Client: How does a small helical binder cover a site where aromatic and aliphatic side chains lie among arginines and exposed backbone groups? The target is a Zn-ribbon domain-containing OB-fold protein.

Target: MEYNFDWHLGYYWSKFLAEMRDNKRFMATKCPQCGTIYMLPRQVCGKCYVEMNDWVEVGPEGTLEGFTIVRFPYVDPNNGGMKEVPFTSIWVKLDGADTRLMHYSNEHDEKDLDVGMRMRAVWAENRTGSIHDVQYFEVIR

Starting binder: GEEERLFLEYFMYEFASEYGFELAQRVRKNGNSRLADRMMAVSAQIMEAYFDGTFTPETMQELMQEMMELAEEA

Backbone model:
Amino acid sequence: MEYNFDWHLGYYWSKFLAEMRDNKRFMATKCPQCGTIYMLPRQVCGKCYVEMNDWVEVGPEGTLEGFTIVRFPYVDPNNGGMKEVPFTSIWVKLDGADTRLMHYSNEHDEKDLDVGMRMRAVWAENRTGSIHDVQYFEVIR
Amino acid sequence: GEEERLFLEYFMYEFASEYGFELAQRVRKNGNSRLADRMMAVSAQIMEAYFDGTFTPETMQELMQEMMELAEEA
Repeated sequence: MEYNFDWHLGYYWSKFLAEMRDNKRFMATKCPQCGTIYMLPRQVCGKCYVEMNDWVEVGPEGTLEGFTIVRFPYVDPNNGGMKEVPFTSIWVKLDGADTRLMHYSNEHDEKDLDVGMRMRAVWAENRTGSIHDVQYFEVIR
Repeated sequence: GEEERLFLEYFMYEFASEYGFELAQRVRKNGNSRLADRMMAVSAQIMEAYFDGTFTPETMQELMQEMMELAEEA
């Protein structure tokens, strides 16, 4: 199967980003054979190795599956750069997806985050077609 | 070229979001929370480099190598 099609990963990624920019929605690809729904979208199913051309909407809410809160800046020995802290990375499984999305959260205290919490995307007002069109995920209270 | 670099950056992000997460969770369940925290921190660094557009060939190699070393320790 892989030999019978051109790699179109750029198209899949571009469509995903355009849907975020234009429609504030997450688009995933669904395997026609096993039904696995990949978000981020993929061209080829990792289980069946068939091309995926079925696009489905997932989220925009999801469930927190993991997080890490970084409070100490990294110093790269080659350039000495430092990242602003704290920042919180999360793994959220969007409703309808079988895979996870990594993004930022606006919560920076462990007492305010637990695996299993419901999360939703907070969208940028001015979207450019990048992953930053979602500013962060927030806990649904 | 540029296209190949963009594919590698996307691959690094997807790897961190799926494989890195799965490995860290397995390691934590087996009782090594320190190692799991380290794996999640490397995944966060990958996410940040991808989001900020700050990947270089050197940082991609370093981050992938670090994750592989952590996986071997597991």

Consultant: It has to combine nonpolar packing with polar pairing. All structures and binding changes here are computed, reflecting a model's assessment of each interface rather than measurements. Residues are the binder's unless marked as the target's.

Client: What does Glu22→Asp/Phe51→Met do?

Consultant: Predicted binding is about unchanged, so the starting design stays. Asp22 keeps the salt bridge to target Arg100. The binder shifts, and Met51 trades the ring's contacts with target His103, Tyr104 and His132 for target Trp13 and Leu40, which may compensate.

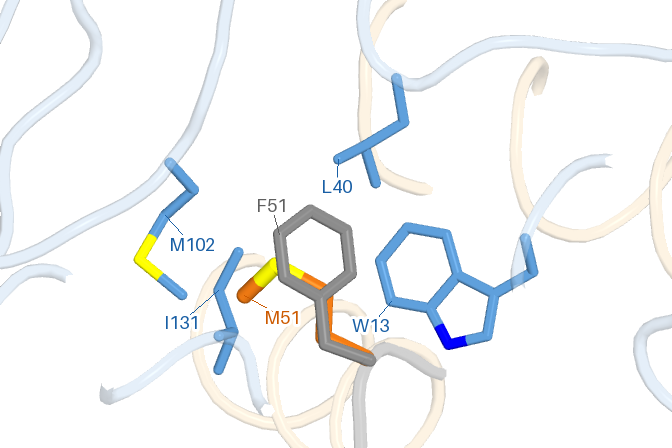
Phe51→Met, old binder overlaid on the new pose, with the old side chain gray, the new orange, and target Trp13, Leu40 and Ile131 blue. The close-ups each come from a single predicted structure, whose polar contacts are dashed; some don't hold up in repeat predictions, and the text doesn't count them.

Client: And Glu14→Asp/Phe21→Ser?

Consultant: That design is predicted to bind far worse. Originally Glu14 pairs with target Arg42, and Phe21 rests against target Glu65, Trp91 and Arg100. Shorter side chains may fall short, but the variant cannot be placed reliably.

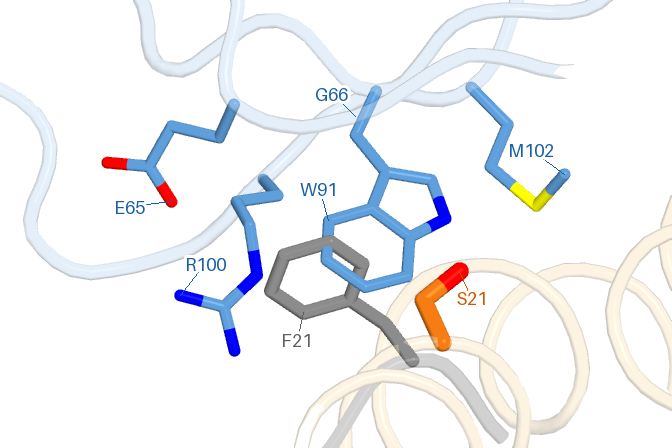
Phe21→Ser beside target Glu65, Trp91 and Arg100.

Client: What about Phe21→Tyr/Gln25→Leu?

Consultant: It scores below the start. Tyr21 keeps the ring's contacts and hydrogen-bonds to the backbone of target Glu65, while Leu25 finds no lasting partner. However, the binder moves, and Tyr10, Ala16 and Met47 lose packing.

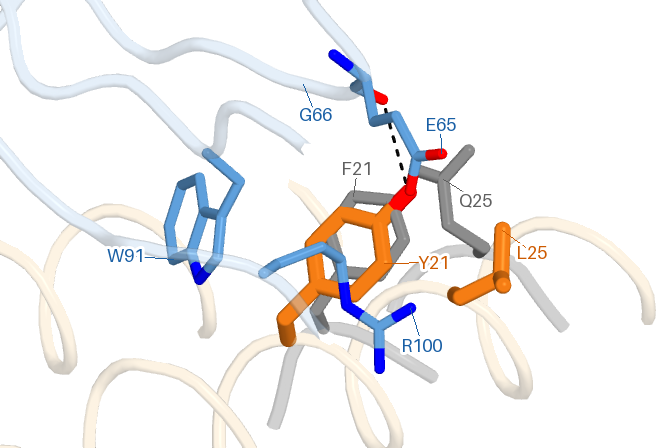
Phe21→Tyr/Gln25→Leu with target Glu65, Trp91 and Arg100.

Client: How does Tyr50→Arg/Glu62→Gly fare?

Consultant: The modelled interaction gets much weaker. Tyr50 lies against target Trp13, which Arg50 only grazes in a shifted pose. Position 62 has no stable target contact, but glycine could loosen its helix.

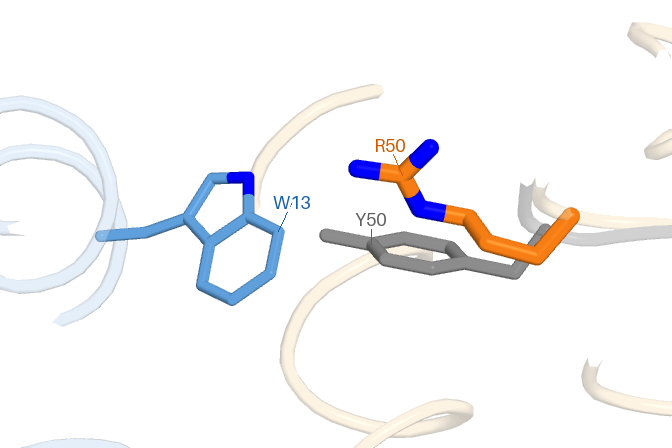
Tyr50→Arg near target Trp13.

Client: What happens with Phe7→Gly/Phe51→Leu?

Consultant: The pair is predicted to diminish binding. Phe51 spans target His103, Tyr104, Ile131 and His132, whereas leucine retains only target Ile131. Gly7 gives up a faint contact with target Leu9 and may destabilize the first helix.

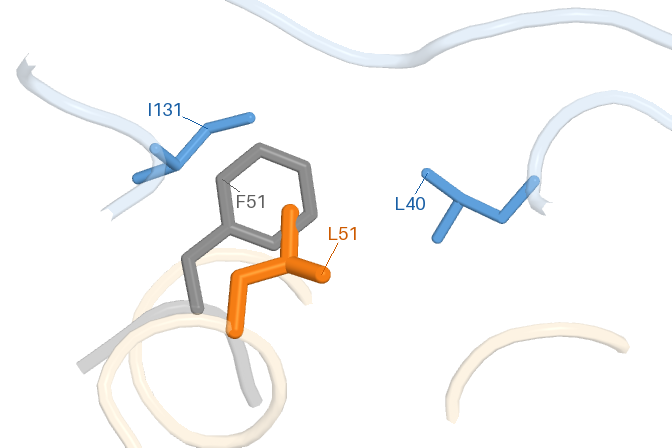
Phe51→Leu near target Leu40 and Ile131, old binder overlaid on the new pose.

Client: And Gln45→Arg/Met47→Ile?

Consultant: This is computed to be unfavorable. Arg45 meets target Tyr74, as glutamine does. Met47 reaches target Ser89, Met102, His103 and Tyr104, but Ile47 touches only target Met102, and the binder shifts. A short, branched side chain may lack the reach.

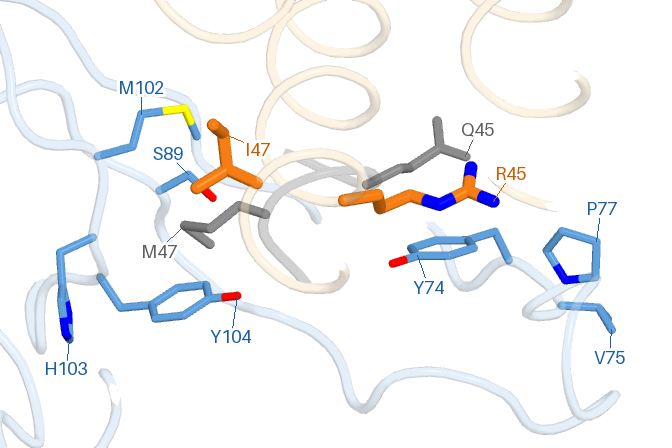
Gln45→Arg/Met47→Ile with target Tyr74, Ser89, Met102 and Tyr104.

Client: What comes of Phe21→Tyr/Phe51→Ala?

Consultant: It is predicted to bind worse. Tyr21 again bonds to the backbone of target Glu65. Ala51 preserves the backbone hydrogen bond to target His132 but loses target His103 and Tyr104, presumably beyond a methyl group's range.

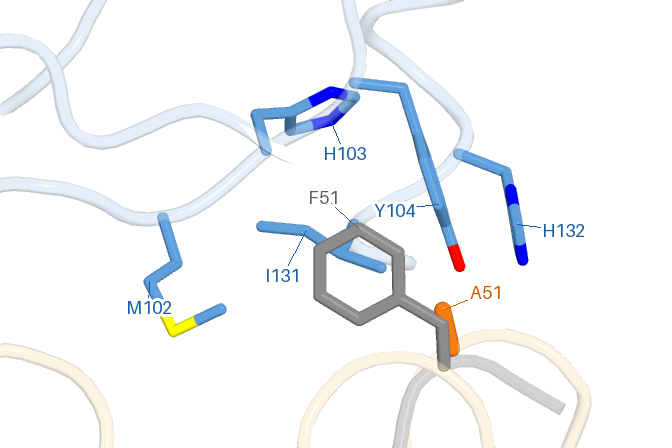
Phe51→Ala beside target His103, Tyr104, Ile131 and His132.

Client: How about Tyr10→Phe/Phe21→Asp?

Consultant: It scores far below the start. No trustworthy pose shows whether Phe10 keeps tyrosine's packing against target Trp13 and Leu40. Asp21 would put a negative charge where a ring covers target Glu65 and Trp91, a plausible penalty.

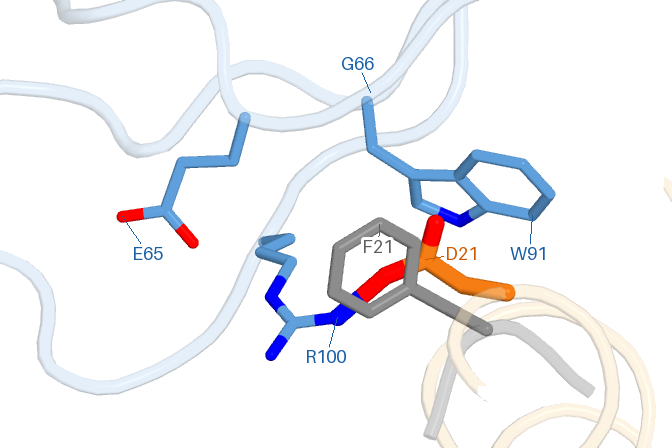
Phe21→Asp with target Glu65, Trp91 and Arg100.

Client: And Phe7→Arg/Phe51→Met?

Consultant: The modelled interaction weakens. Position 7 still only brushes target Leu9. Of the Phe51 partners, methionine keeps just target Ile131, this time without finding new ones.

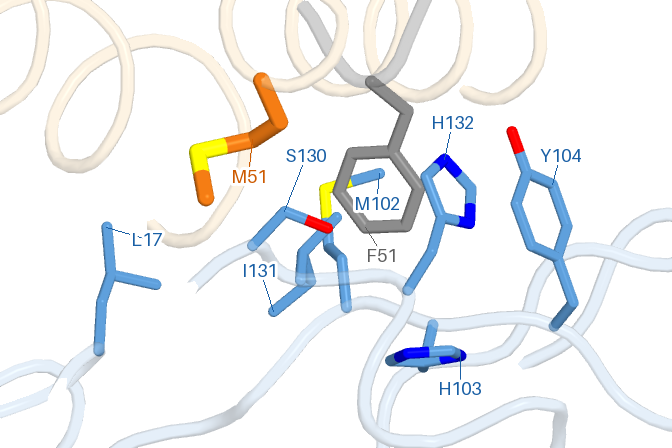
Phe51→Met near target His103, Tyr104, Ile131 and His132.

Client: What does Tyr13→Phe/Met47→Asn give?

Consultant: Predicted binding diminishes. In a shifted pose, position 13 loses its packing against target Leu40 and Met102 and its hydrogen bond to the latter's backbone. Small, polar Asn47 retains only target Met102.

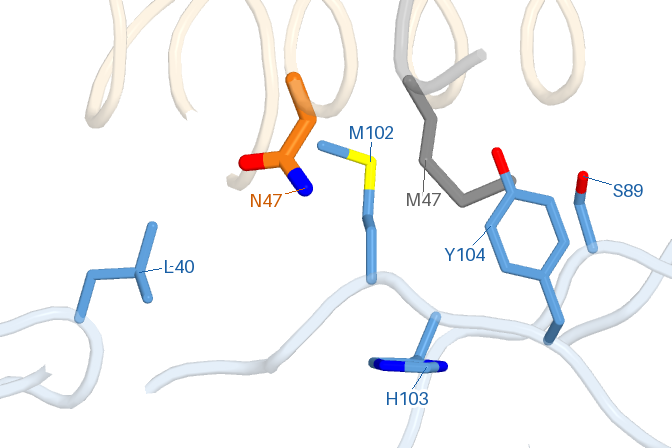
Met47→Asn beside target Ser89, Met102, His103 and Tyr104.

Client: What about Ser17→Gln/Phe21→Trp?

Consultant: The design scores below the start. Trp21 adds target Gly66, and position 17 switches its hydrogen bonding from target Trp91 to the backbone of target Arg100. The extra bulk may explain why the binder moves and Tyr13 leaves target Met102.

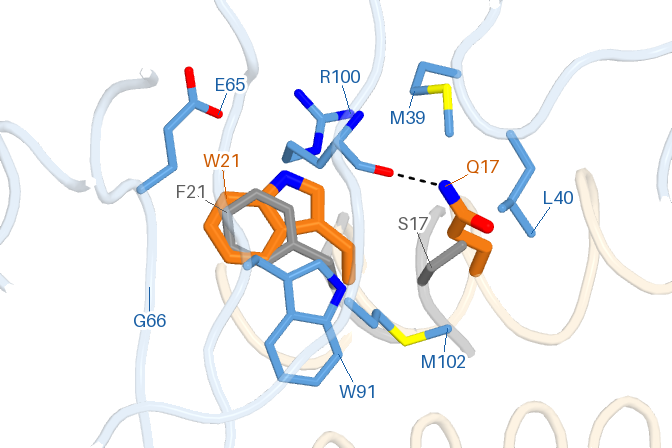
Ser17→Gln/Phe21→Trp with target Gly66, Trp91, Arg100 and Met102.

Client: And Ala16→Lys/Glu22→Ala?

Consultant: That is computed to be strongly unfavorable. Lysine may crowd target Met102, where Ala16 fits, and Ala22 cannot form the salt bridge to target Arg100. Without a dependable pose, both explanations are tentative.

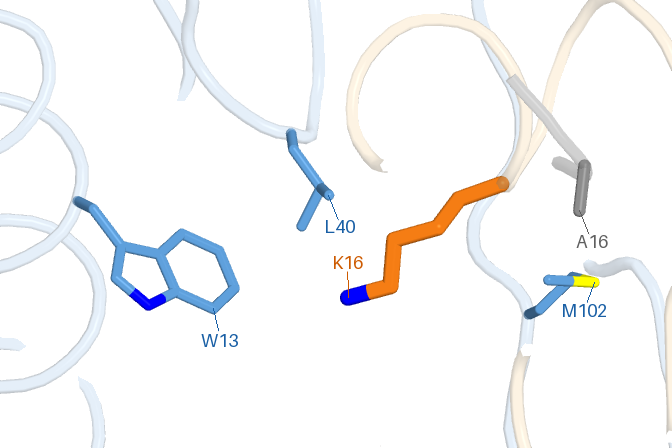
Ala16→Lys overlaid on the earlier pose, near target Trp13, Leu40 and Met102.

Client: How does Tyr13→Phe/Phe51→Leu compare?

Consultant: It is predicted to bind worse. Phe13 settles against target Trp13 and Leu40 as the binder shifts, without tyrosine's bond to target Met102. Leu51 keeps target Tyr104 and Ile131 but loses target His103. Either substitution could contribute.

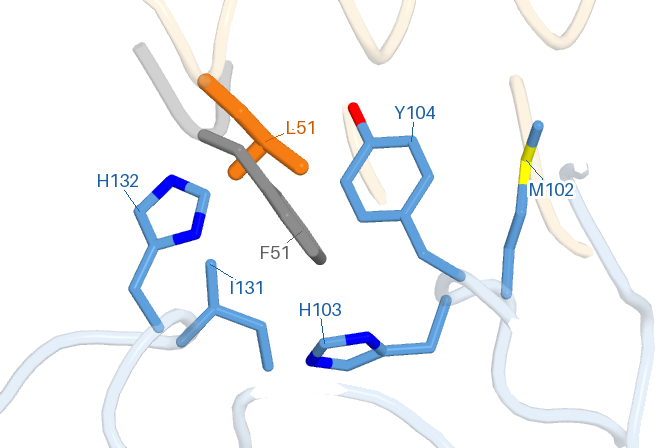
Phe51→Leu with target His103, Tyr104, Ile131 and His132.

Client: What about Gln45→Arg/Met47→Phe?

Consultant: It is predicted to bind far better and becomes the best design so far. Phe47 covers target Met102, His103 and Tyr104, dropping target Ser89, while Arg45 only skims target Tyr74. Ser17 gains a hydrogen bond to the backbone of target Met102, and Tyr13 reaches target Ile131. The earlier Ile47 design also has Arg45, so position 47 accounts for the gap between them. A flat, rigid ring probably seats better on this strand.

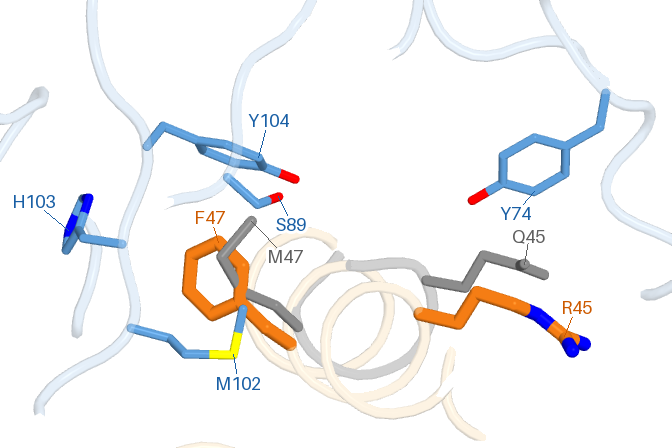
Gln45→Arg/Met47→Phe with target Tyr74, Met102, His103 and Tyr104.

Client: With those carried forward, what does Glu14→Met/Phe47→Tyr do?

Consultant: The modelled interaction gets far weaker. Met14 still touches target Arg42 but forfeits the salt bridge. Tyr47 hydrogen-bonds to target His103 and the backbone of target Met102, while Ser17 loses its bond there. Burying the hydroxyl may cost more than it returns.

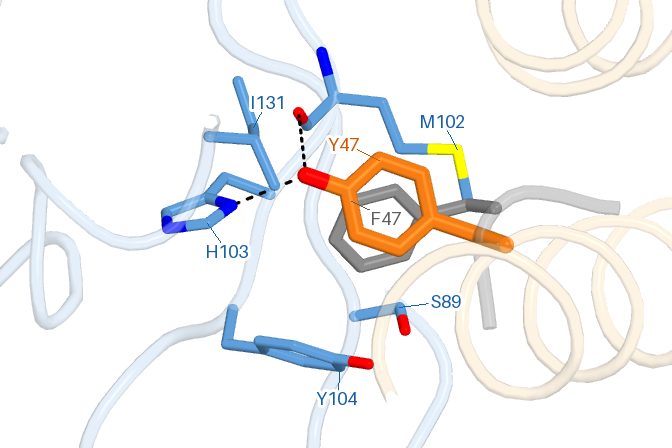
Phe47→Tyr beside target Met102, His103 and Tyr104.

Client: And Tyr13→Ser/Arg45→Glu?

Consultant: It scores far below the best design so far. Ser13 turns to target Arg42, abandoning tyrosine's contacts with target Leu40, Met102 and Ile131. Glu45 meets target Val75 as the binder repositions. Losing the ring probably leaves nonpolar surface poorly covered.

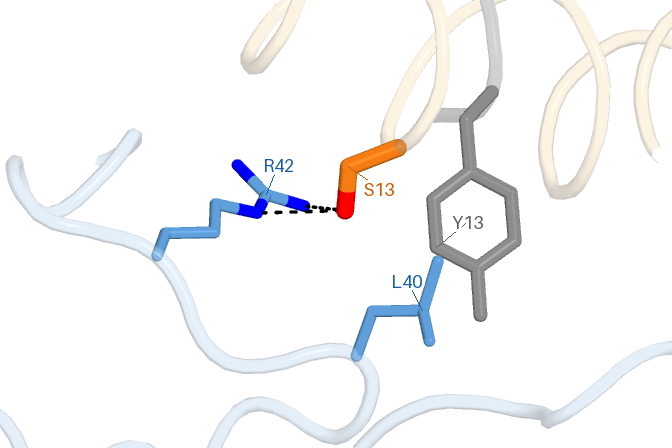
Tyr13→Ser near target Leu40 and Arg42, old binder overlaid on the new pose.

Client: What happens with Phe21→Leu/Ala44→Pro?

Consultant: The pair is predicted to diminish binding greatly. Leu21 holds target Trp91 and Arg100 but loses target Glu65 and Gly66. Pro44 presses closer to target Ser89 than alanine does, yet may distort the second helix, and the pose changes.

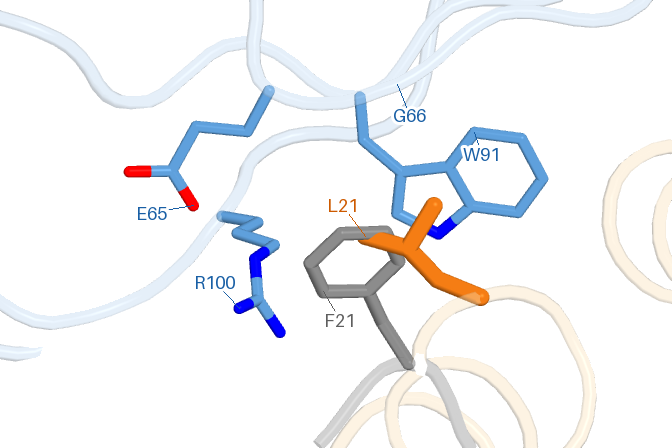
Phe21→Leu with target Glu65, Gly66, Trp91 and Arg100.

Client: How about Glu18→Asn/Phe51→Val?

Consultant: It scores about level, so neither substitution is kept. Asn18 replaces the salt bridge to target Arg100 with a hydrogen bond. Val51 retains target Ile131 and His132 but not target His103 and Tyr104. A gain and a loss might cancel.

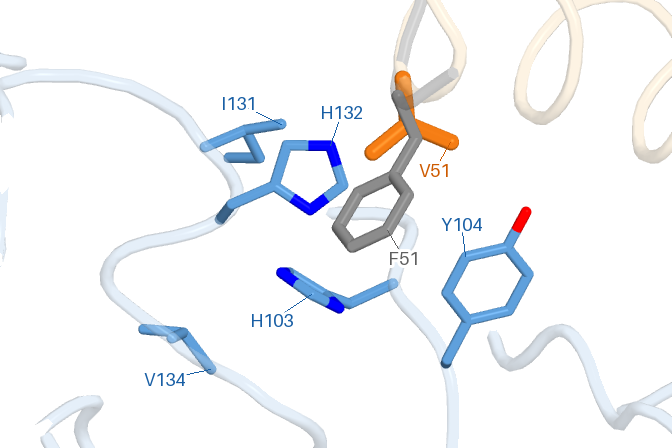
Phe51→Val near target His103, Tyr104, Ile131 and His132.

Client: And Glu18→Asn/Glu48→Ala?

Consultant: These are predicted to boost binding, and both are kept. Asn18 again hydrogen-bonds to the side chain and backbone of target Arg100. Ala48 exchanges glutamate's contacts with target Tyr74 and Phe87 for packing against target Lys83, while Glu14 loses its salt bridge. The contacts don't clearly explain the gain, though neutral groups may be cheaper to remove from water.

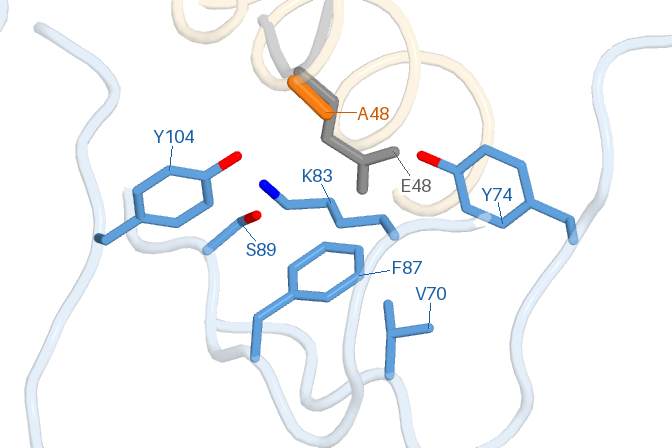
Glu48→Ala with target Tyr74, Lys83 and Phe87.

Client: Which design is best overall?

Consultant: The one with Glu18→Asn/Gln45→Arg/Met47→Phe/Glu48→Ala, which has a confidently modelled interface and is predicted to bind far better than the start.

Final binder: GEEERLFLEYFMYEFASNYGFELAQRVRKNGNSRLADRMMAVSARIFAAYFDGTFTPETMQELMQEMMELAEEA

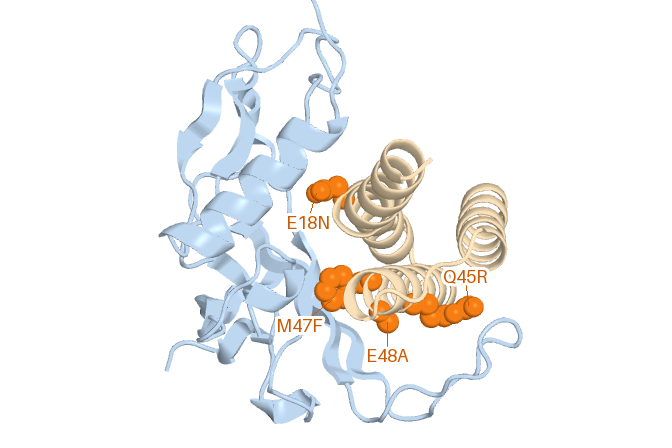
The final complex, target pale blue and binder pale orange, with side chains that differ from the start as orange spheres.

Client: So what does this target want from a binder?

Consultant: The predictions favor aromatic packing across its strands, most clearly Phe47 against target Met102, His103 and Tyr104. They also favor keeping Phe21 on target Trp91, Tyr13 on target Leu40 and Met102, and Phe51 by target Ile131 and His132, although methionine or valine at 51 is tolerated in some pairings. Tyr10 and Tyr50 extend the packing.

Around these rings, the favored design uses Tyr13, Ser17 and Asn18 to hydrogen-bond to target backbone, has a small residue at 48, and pairs Glu22 and Asp52 with target Arg100 and Lys83.

The predictions disfavor small polar residues at 13, 21 or 47, isoleucine or tyrosine at 47, long positive side chains at 16 or 50, and glycine or proline within helices. Because the substitutions come in pairs, most of these individual preferences remain inferences.